The target was an archaeal amino-acid N-acetyltransferase.

Target sequence: MDIDIRKATQSDLKDIRTILSFYYLDTENVEINLPEFIVAQTNNKIIGCACLDLGDVVELRSIAILPSYRNRGAGSKLVYAILKRAQDLTDTVYLRTTSPVFFEKKGFVWLQNREKKIIWKDCVQCDKYDICRQTVMQKSF

Starting nanobody, numbered sequentially along the chain: EVQLVESGGGLVQAGGSLRLSCVASGITIGNRAMAWYRQPPGNERDWVATIFRKVPTYADSVKGRFTVSRDNAKNTLYLQMNSLEPEDTATYYCWDYASKIWGQGTLVTVSS

A model of the two together, with the target as the first chain:
């Protein structure tokens, strides 16, 4: 299966929102952050996306693959591409995930939950249990 | 409280130039990710340019004509707009990615 990774365009917005909604991920901020989205495409179908959040820290966010296309290398290709961009911007990239083993294989290391609160102020308020239950990881370049 | 105030808009002839400013307060713009967007009359906001640290990126429609920059001493983000076209007519907004705050906008009108 040939999977191409490319920058998202405005025409991808609906497909990105659809993919993210399967995982109950944030769809409200997709349009504003679109310049930092990339998509995975096969046979003219958008099957996955990822975003680099350029906030107080540089965070890899919104990684999602359509369920029927998982475990076919699209996730790894998205992570590789977004890490190449992150390397040009910062010494350290962060993420929050429920799939820490996958990212450990990509060179990320676990962080303690105390460090999570220091890095992300929104986790201090604990209104969103999914966010607070995620594993915080980092990769240094 | 974070505030962003745009200025420098106005009426300009096609082929002309303008420089927009976005003065920030409540934050130090430093190396933050910041962007310019524009909203043409009756349309949604369109991305124009982003700067993060030393890396500017541009929408295809403005590449080679517009330059985003900043002056940290003045805590100000700039958009230099050259070779303006009537299609560049819009209200221009600055955006701070971290605080998710918009400015109030400055109107640019390009006449033919």
């Amino acid at each position: 299966m040939d999977i191409d990774i490319r920058k998202a365009t405005q025409s991808d917005l609906k497909d990105i929102r659809t993919i993210l909604s399967f995982y109950y991920l944030d769809t409200e901020n997709v349009e504003i952050n679109l310049p930092e989205f990339i998509v995975a495409q096969t046979n003219n179908k958008i099957i996955g996306c990822a975003c680099l959040d350029l906030g107080d820290v540089v965070e890899l966010r919104s990684i999602a693959i359509l369920p029927s296309y998982r475990n076919r290398g699209a996730g790894s290709k998205l992570v590789y591409a977004i890490l190449k961009r992150a390397q040009d911007l910062t010494d350290t990239v962060y993420l929050r995930t429920t799939s820490p083993v996958f990212f450990e294989k990509k060179g990320f290391v676990w962080l303690q939950n105390r460090e999570k609160k220091i890095i992300w102020k929104d986790c201090v308020q604990c209104d969103k249990y999914d966010i607070c239950r995620q594993t915080v990881m980092q990769k240094s370049f | 409280e974070v505030q962003l105030v745009e200025s420098g808009g106005g009426l300009v002839q096609a082929g002309g130039s303008l420089r927009l400013s976005c003065v920030a307060s409540g934050i130090t713009i430093g190396n933050r990710a910041m962007a310019w967007y524009r909203q043409p009359p009756g349309n949604e906001r369109d991305w124009v340019a982003t700067i993060f640290r030393k890396v500017p990126t541009y929408a295809d429609s403005v590449k080679g004509r517009f330059t985003v920059s900043r002056d940290n001493a003045k805590n100000t983000l700039y958009l230099q707009m050259n070779s303006l076209e009537p299609e560049d007519t819009a209200t221009y907004y600055c955006w701070d990615y971290a605080s998710k705050i918009w400015g109030q906008g400055t109107l640019v009108t390009v006449s033919s």

All structures and binding outcomes described here were computed, not measured.

## Mutant 1: Ala33Val

For Ala33Val, in the nanobody's CDR1, the predicted verdict was an impaired binder. Neither the starting design nor this mutant could be placed reliably on the target, so no contact explained the cost of the branched side chain. The starting design remained the template, the best design so far and the basis for the next edit.

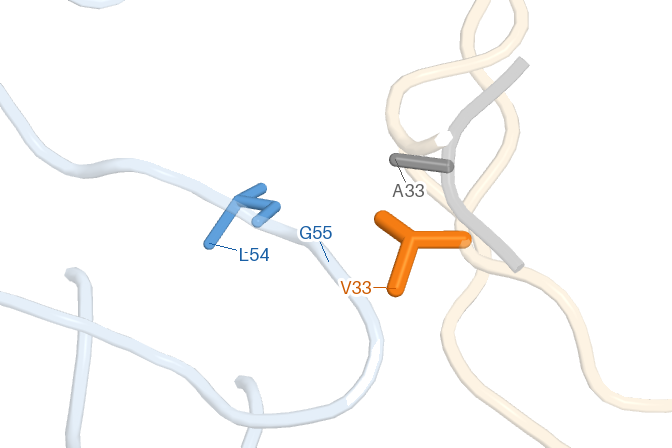
Ala33Val near target Leu54 and Gly55, with the old side chain gray, the new one orange and target residues blue. In every panel, a dashed line is a polar contact in that particular model; only those that persist from model to model count as bonds in the text.

## Mutant 2: Met34Leu

After Met34Leu, also in CDR1, the binder was predicted to bind much as before. One hydrophobic side chain replaced another, and the binding position stayed uncertain. Met34 was retained.

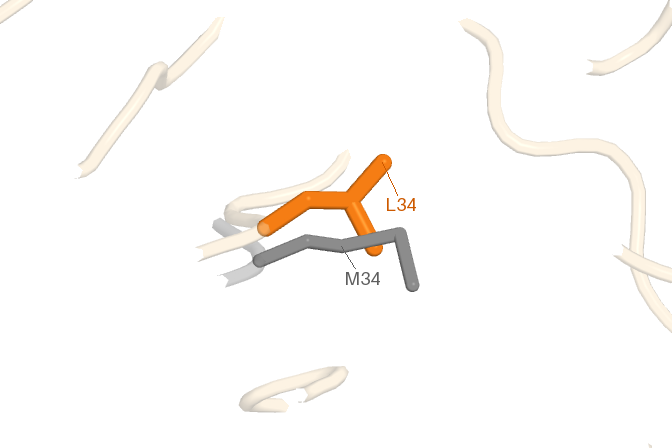
Met34Leu, with no target residue close enough to be drawn.

## Mutant 3: Arg32Tyr

With Arg32Tyr in place in CDR1, modelled binding stayed about level. The new ring lay against target Asp56, whereas the arginine had no dependable contacts to compare. This contact brought no clear benefit, and the edit was not kept.

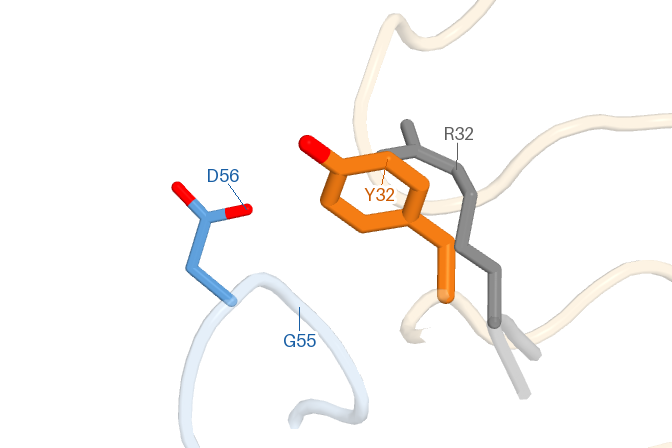
Arg32Tyr beside target Gly55 and Asp56.

## Mutant 4: Thr57Ile and Ala98Lys

Thr57Ile in CDR2 and Ala98Lys in CDR3 were together expected to improve binding. The previously unsettled nanobody now took up a defined position, with Ile57 against the target's helical Leu89 and Lys98 in a salt bridge with Asp56, on a target loop. Both pairings made chemical sense, one hydrophobic and one between opposite charges, but their contributions could not be separated. This mutant became the template.

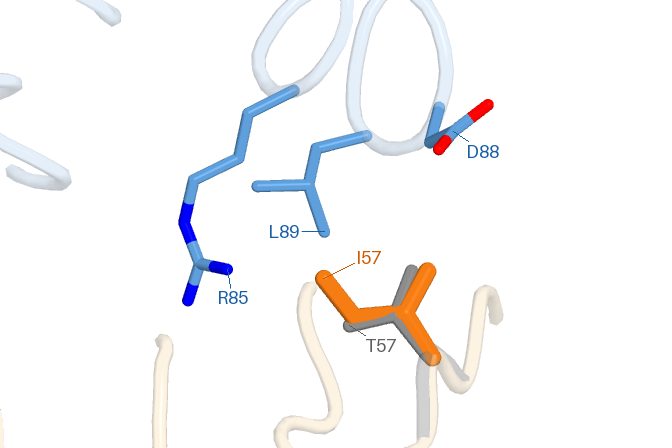
Thr57Ile near target Arg85, Asp88 and Leu89, with the old binder laid onto the new pose.

## Mutant 5: Phe52Glu

With Phe52Glu in CDR2, the modelled association seemed to deteriorate sharply. Phe52 had rested on target Val58 and Leu89, and the mutant had no reliable binding position. A carboxylate was probably a poor substitute for an aromatic ring on this nonpolar patch, where it would shed water without finding a partner. Phe52 stayed.

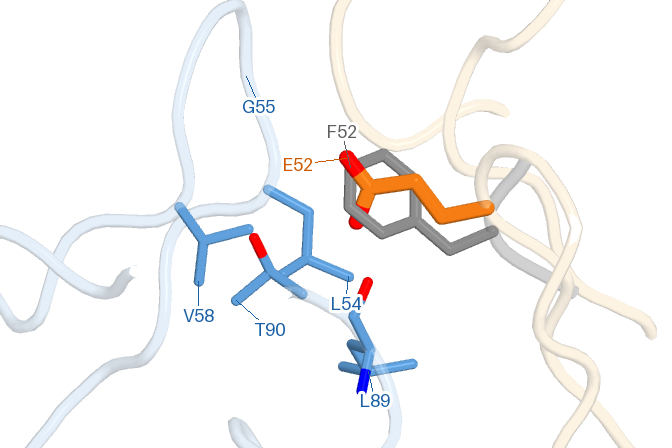
Phe52Glu among target Leu54, Val58, Leu89 and Thr90.

## Mutant 6: Tyr97Val and Lys100Glu

The predicted verdict on the CDR3 pair Tyr97Val and Lys100Glu was a severely impaired binder. Tyr97 had leaned on target Glu36 and Leu54, while Lys100 had made a hydrogen bond to Asn33 and a salt bridge with Glu36. The mutant could no longer be docked with confidence. Reversing a charge beside Glu36 was a plausible cause, but so was shortening residue 97. Both edits were dropped.

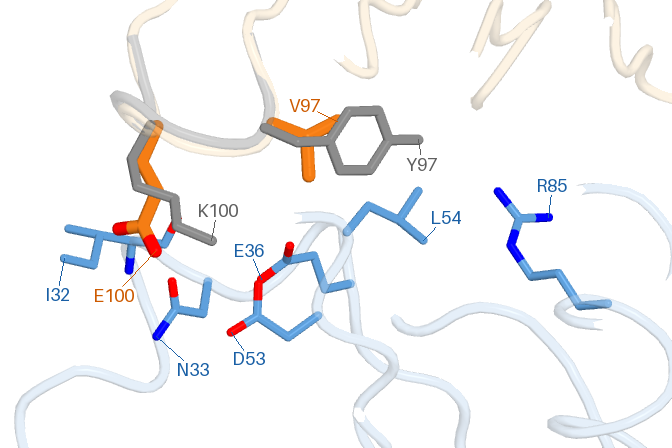
Tyr97Val and Lys100Glu near target Asn33, Glu36 and Leu54, with the mutant laid onto the earlier pose.

## Mutant 7: Arg53Phe

After Arg53Phe in CDR2, the binder was predicted to bind far more loosely. Arg53 had only grazed target Asp56 and Thr90, yet its replacement left the complex ill defined. Such light contacts hardly explained the loss, although a positive, polar side chain may have suited this acidic loop better than a phenyl ring. Arg53 was retained.

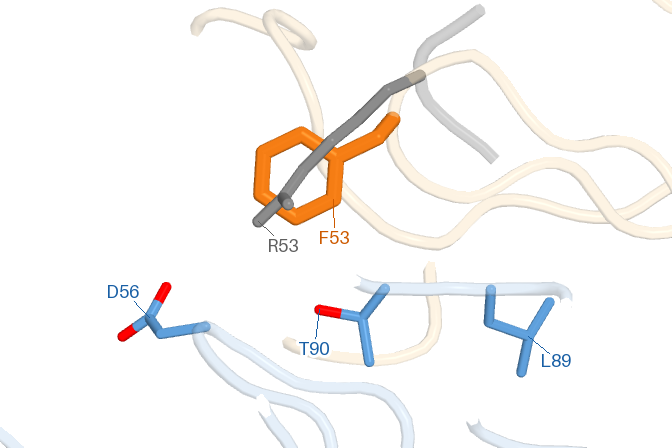
Arg53Phe near target Asp56, Leu89 and Thr90.

## Mutant 8: Lys100Arg

With Lys100Arg in place in CDR3, predicted binding fell. The lysine had engaged target Asn33 and Glu36, whereas the arginine mutant lacked a trustworthy binding position. Since the charge was conserved, the size or geometry of the guanidinium group may have been at fault. The template was unchanged.

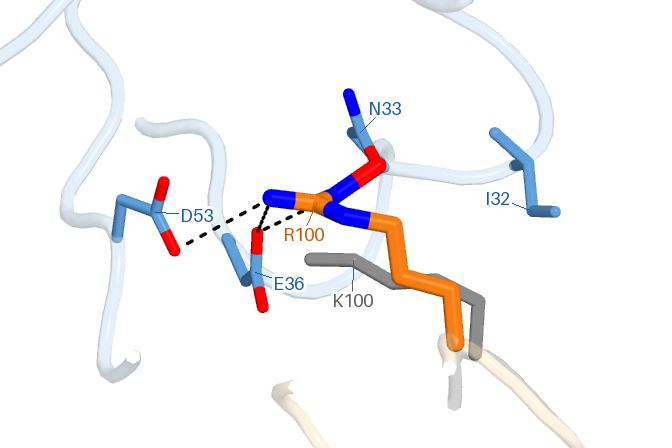
Lys100Arg near target Ile32, Asn33, Glu36 and Asp53.

## Mutant 9: Tyr97Arg

Tyr97Arg in CDR3 was expected to improve binding greatly. Where tyrosine had lain against target Glu36 and Leu54, arginine kept the Leu54 contact and added a hydrogen bond to Asn33 and a salt bridge with Asp53. A flexible side chain with a polar tip seemed to suit this mixed surface.

The nanobody also shifted. Its framework Tyr37 left target Pro35 to hydrogen-bond with the backbone of Ile32, and its Trp47 settled on Pro35. Less favorably, binder Ala33 lost touch with Leu54, and binder Glu44 approached the like-charged Glu31. The gain may therefore have owed something to the whole rearrangement. This mutant became the template.

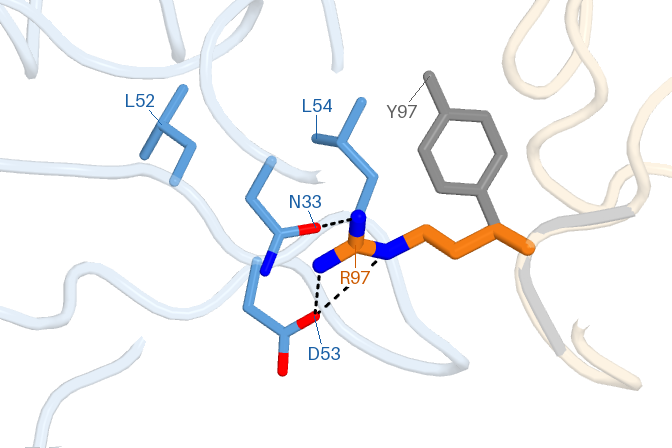
Tyr97Arg near target Asn33, Asp53 and Leu54, with the old binder laid onto the new pose.

## Mutant 10: Arg97Asn

With Arg97Asn, the modelled association seemed to hold. Asparagine gave up the arginine's contacts with target Asn33, Asp53 and the Leu54 side chain, and instead hydrogen-bonded to the Leu54 backbone. A positive charge thus appeared dispensable here if another polar interaction took its place. With no clear gain, the template kept Arg97.

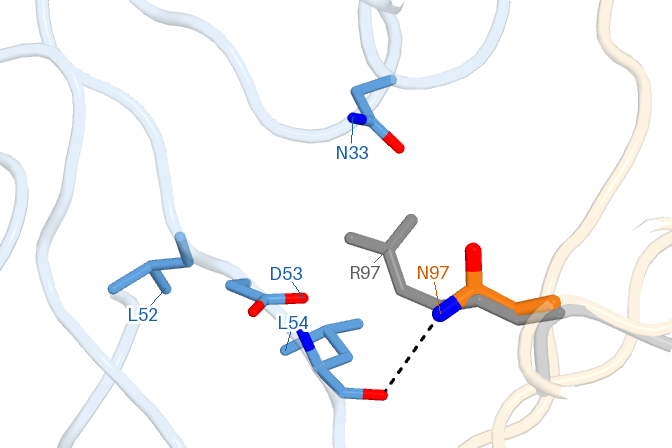
Arg97Asn near target Asn33, Asp53 and Leu54.

## Mutant 11: Arg97Trp

For Arg97Trp, the computed verdict was a greatly impaired binder. The arginine's links to target Asn33, Asp53 and Leu54 gave way to an uncertain complex. A rigid, bulky indole probably could not reproduce the polar contacts available to arginine or asparagine. The edit was discarded.

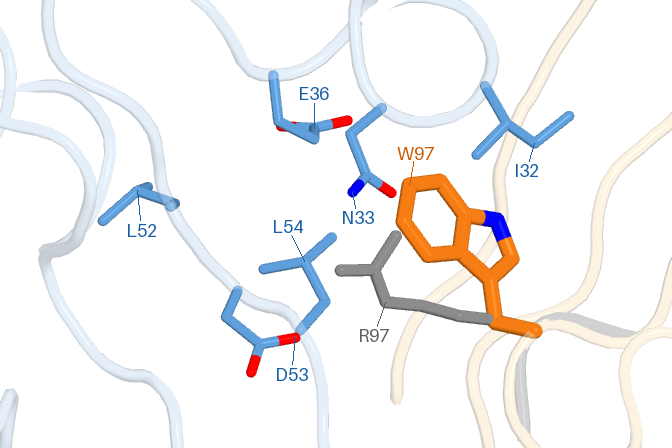
Arg97Trp near target Asn33, Glu36, Asp53 and Leu54, with the mutant laid onto the earlier pose.

## Mutant 12: Ile57Tyr

After Ile57Tyr in CDR2, the binder was predicted to bind more tightly. Isoleucine had touched target Leu89, whereas tyrosine lay on Leu54 and hydrogen-bonded to Glu36. Binder Ala33 also regained its contact with Leu54. The advantage probably came from a ring that covered nonpolar surface while carrying a hydroxyl to a carboxylate. This mutant became the template.

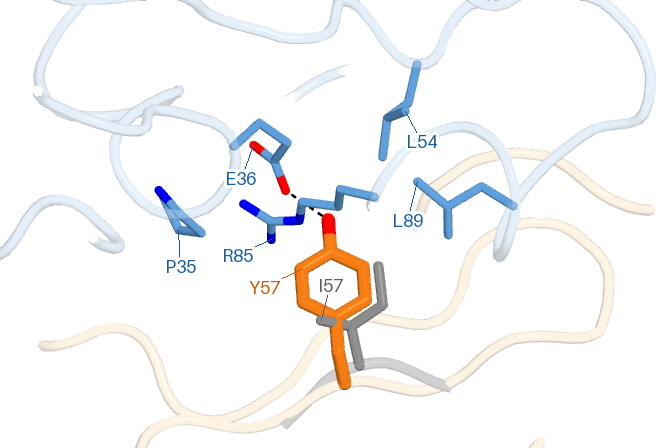
Ile57Tyr near target Glu36, Leu54 and Leu89.

## Mutant 13: Val55Asn and Tyr57Glu

With Val55Asn and Tyr57Glu in place in CDR2, computed binding fell. Asn55 preserved the valine's contact with target Leu89 and added a hydrogen bond to its backbone. Glu57 abandoned Glu36 and Leu54 for Leu89 and a salt bridge with Arg85.

The nanobody shifted as well: its Tyr37 moved from target Ile32 back to Pro35, its Trp47 lost Pro35, and its Glu44 hydrogen-bonded to Thr9. The new polar bonds apparently did not repay these losses, though neither edit could be blamed alone. Both were dropped.

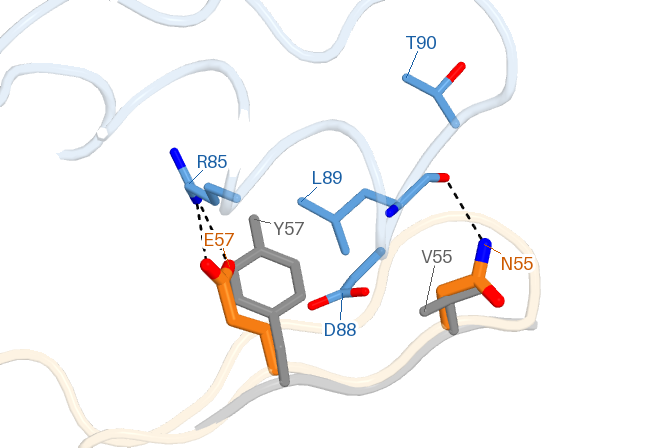
Val55Asn and Tyr57Glu near target Arg85, Asp88, Leu89 and Thr90, with the old binder laid onto the new pose.

## Mutant 14: Thr50His

Thr50His in CDR2 was expected to weaken binding considerably. Threonine had only brushed target Glu36, and histidine formed a hydrogen bond to it. However, binder Tyr57 lost its own bond to Glu36 and came to lie against Arg85. The larger side chain seemed to displace a useful neighbor, so Thr50 stayed.

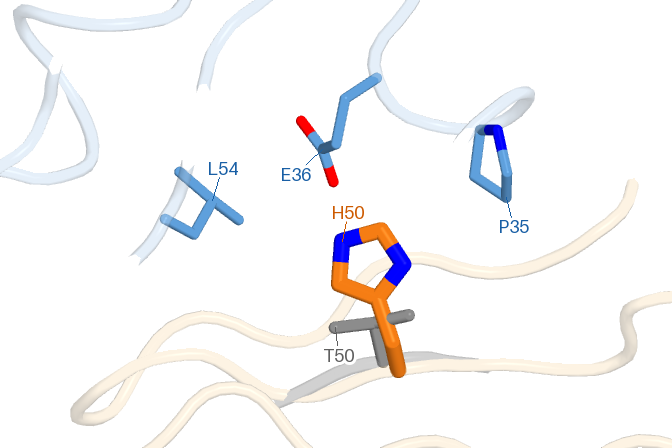
Thr50His near target Pro35, Glu36 and Leu54.

## Mutant 15: Val55Leu and Arg97Gly

With Val55Leu in CDR2 and Arg97Gly in CDR3, the predicted association seemed to deteriorate badly. In the template, Val55 rested on target Leu89, while Arg97 touched Leu54, hydrogen-bonded to Asn33 and formed salt bridges with both Glu36 and Asp53. The mutant had no credible binding position. Removing the arginine side chain was the likelier cause, but the leucine was not tested alone. Neither edit was kept.

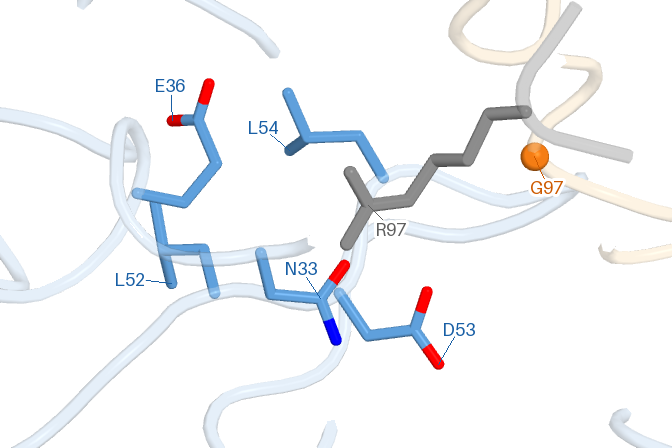
Arg97Gly near target Asn33, Glu36, Asp53 and Leu54.

## Mutant 16: Ala33Val

For Ala33Val in CDR1, now made on the current template, the predicted verdict was a severely impaired binder. Valine touched target Leu54 as alanine had, but binder Lys98 lost its salt bridge with Asp56, and Arg97 traded packing on Leu54 for a hydrogen bond to its backbone. A new salt bridge from binder Asp60 to target Lys7 did not compensate. The extra bulk probably disturbed the neighboring CDR3, and Ala33 was retained.

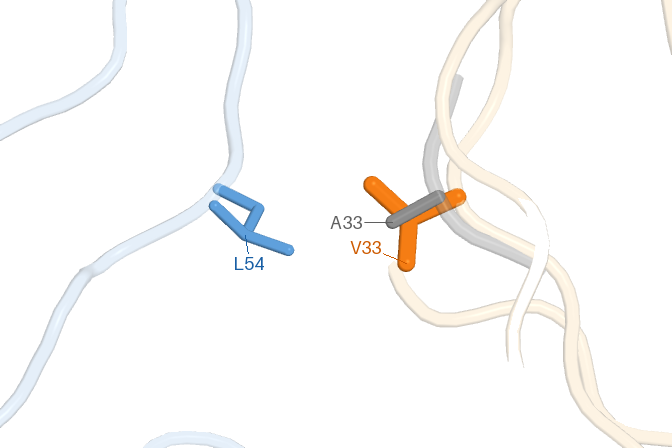
Ala33Val beside target Leu54.

## Mutant 17: Arg97Trp

After Arg97Trp on the current template, the binder was predicted to bind much more loosely. This time the indole could be placed, against target Ile32 and Asn33, and binder Tyr57 gained packing on Glu36. Gone were the arginine's two salt bridges, its hydrogen bond and its Leu54 contact. Packing alone seemed a poor replacement, and the edit was rejected.

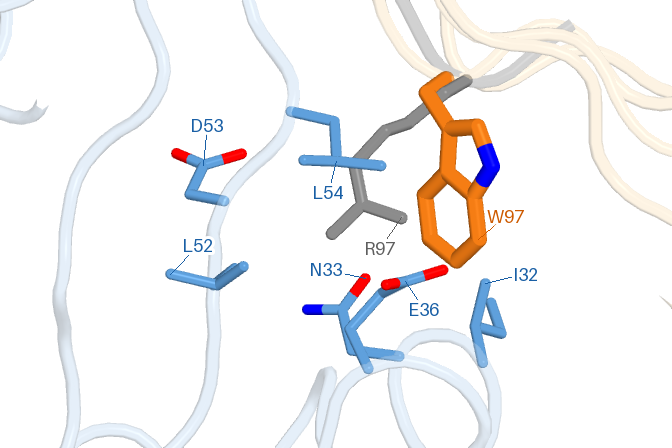
Arg97Trp near target Ile32, Asn33, Glu36, Asp53 and Leu54.

## What the predictions favored

The best design was mutant 12, which differed from the start by Thr57Tyr, Tyr97Arg and Ala98Lys. It had a confidently modelled interface and far better predicted binding than the starting nanobody.

Final sequence: EVQLVESGGGLVQAGGSLRLSCVASGITIGNRAMAWYRQPPGNERDWVATIFRKVPYYADSVKGRFTVSRDNAKNTLYLQMNSLEPEDTATYYCWDRKSKIWGQGTLVTVSS

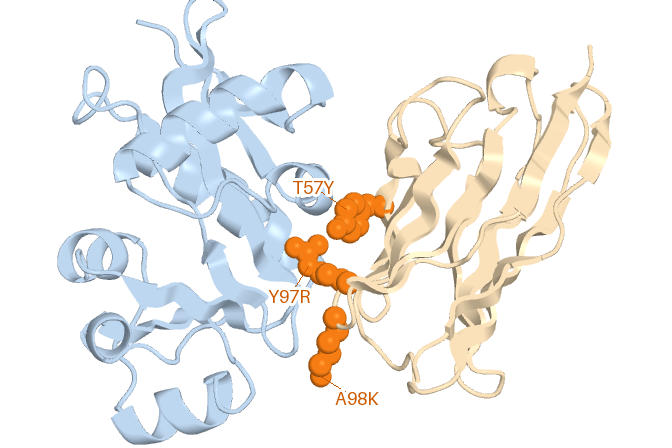
The final complex, with the target pale blue, the binder pale orange and side chains that differ from the start as orange spheres.

The predictions favored nonpolar cover for target Leu54, Val58 and Leu89. Binder Phe52 touched all three, supported by Ala33 on Leu54 and Val55 on Leu89. Tyrosine suited binder position 57, joining that cover to a hydrogen bond with target Glu36. Nearby, binder Tyr37, Trp95 and Trp102 met target Ile32, and Trp47 met Pro35, although these four were never varied.

Around this patch, the acidic target favored polar, mostly positive partners. Binder Arg97 reached Asn33, Glu36 and Asp53, though neutral asparagine did about as well when tried. Lys98 paired with Asp56, and Arg53 hydrogen-bonded to Thr90 and the Asp56 backbone. Lysine was preferred to arginine at binder position 100 in an earlier pose, but made no contact in the final one.

The predictions argued against glutamate at binder position 52, aromatic rings at 53 or 97, and added bulk at 33 or 50. A new hydrogen bond or salt bridge was no assurance of better predicted binding when it came at the expense of contacts already in place.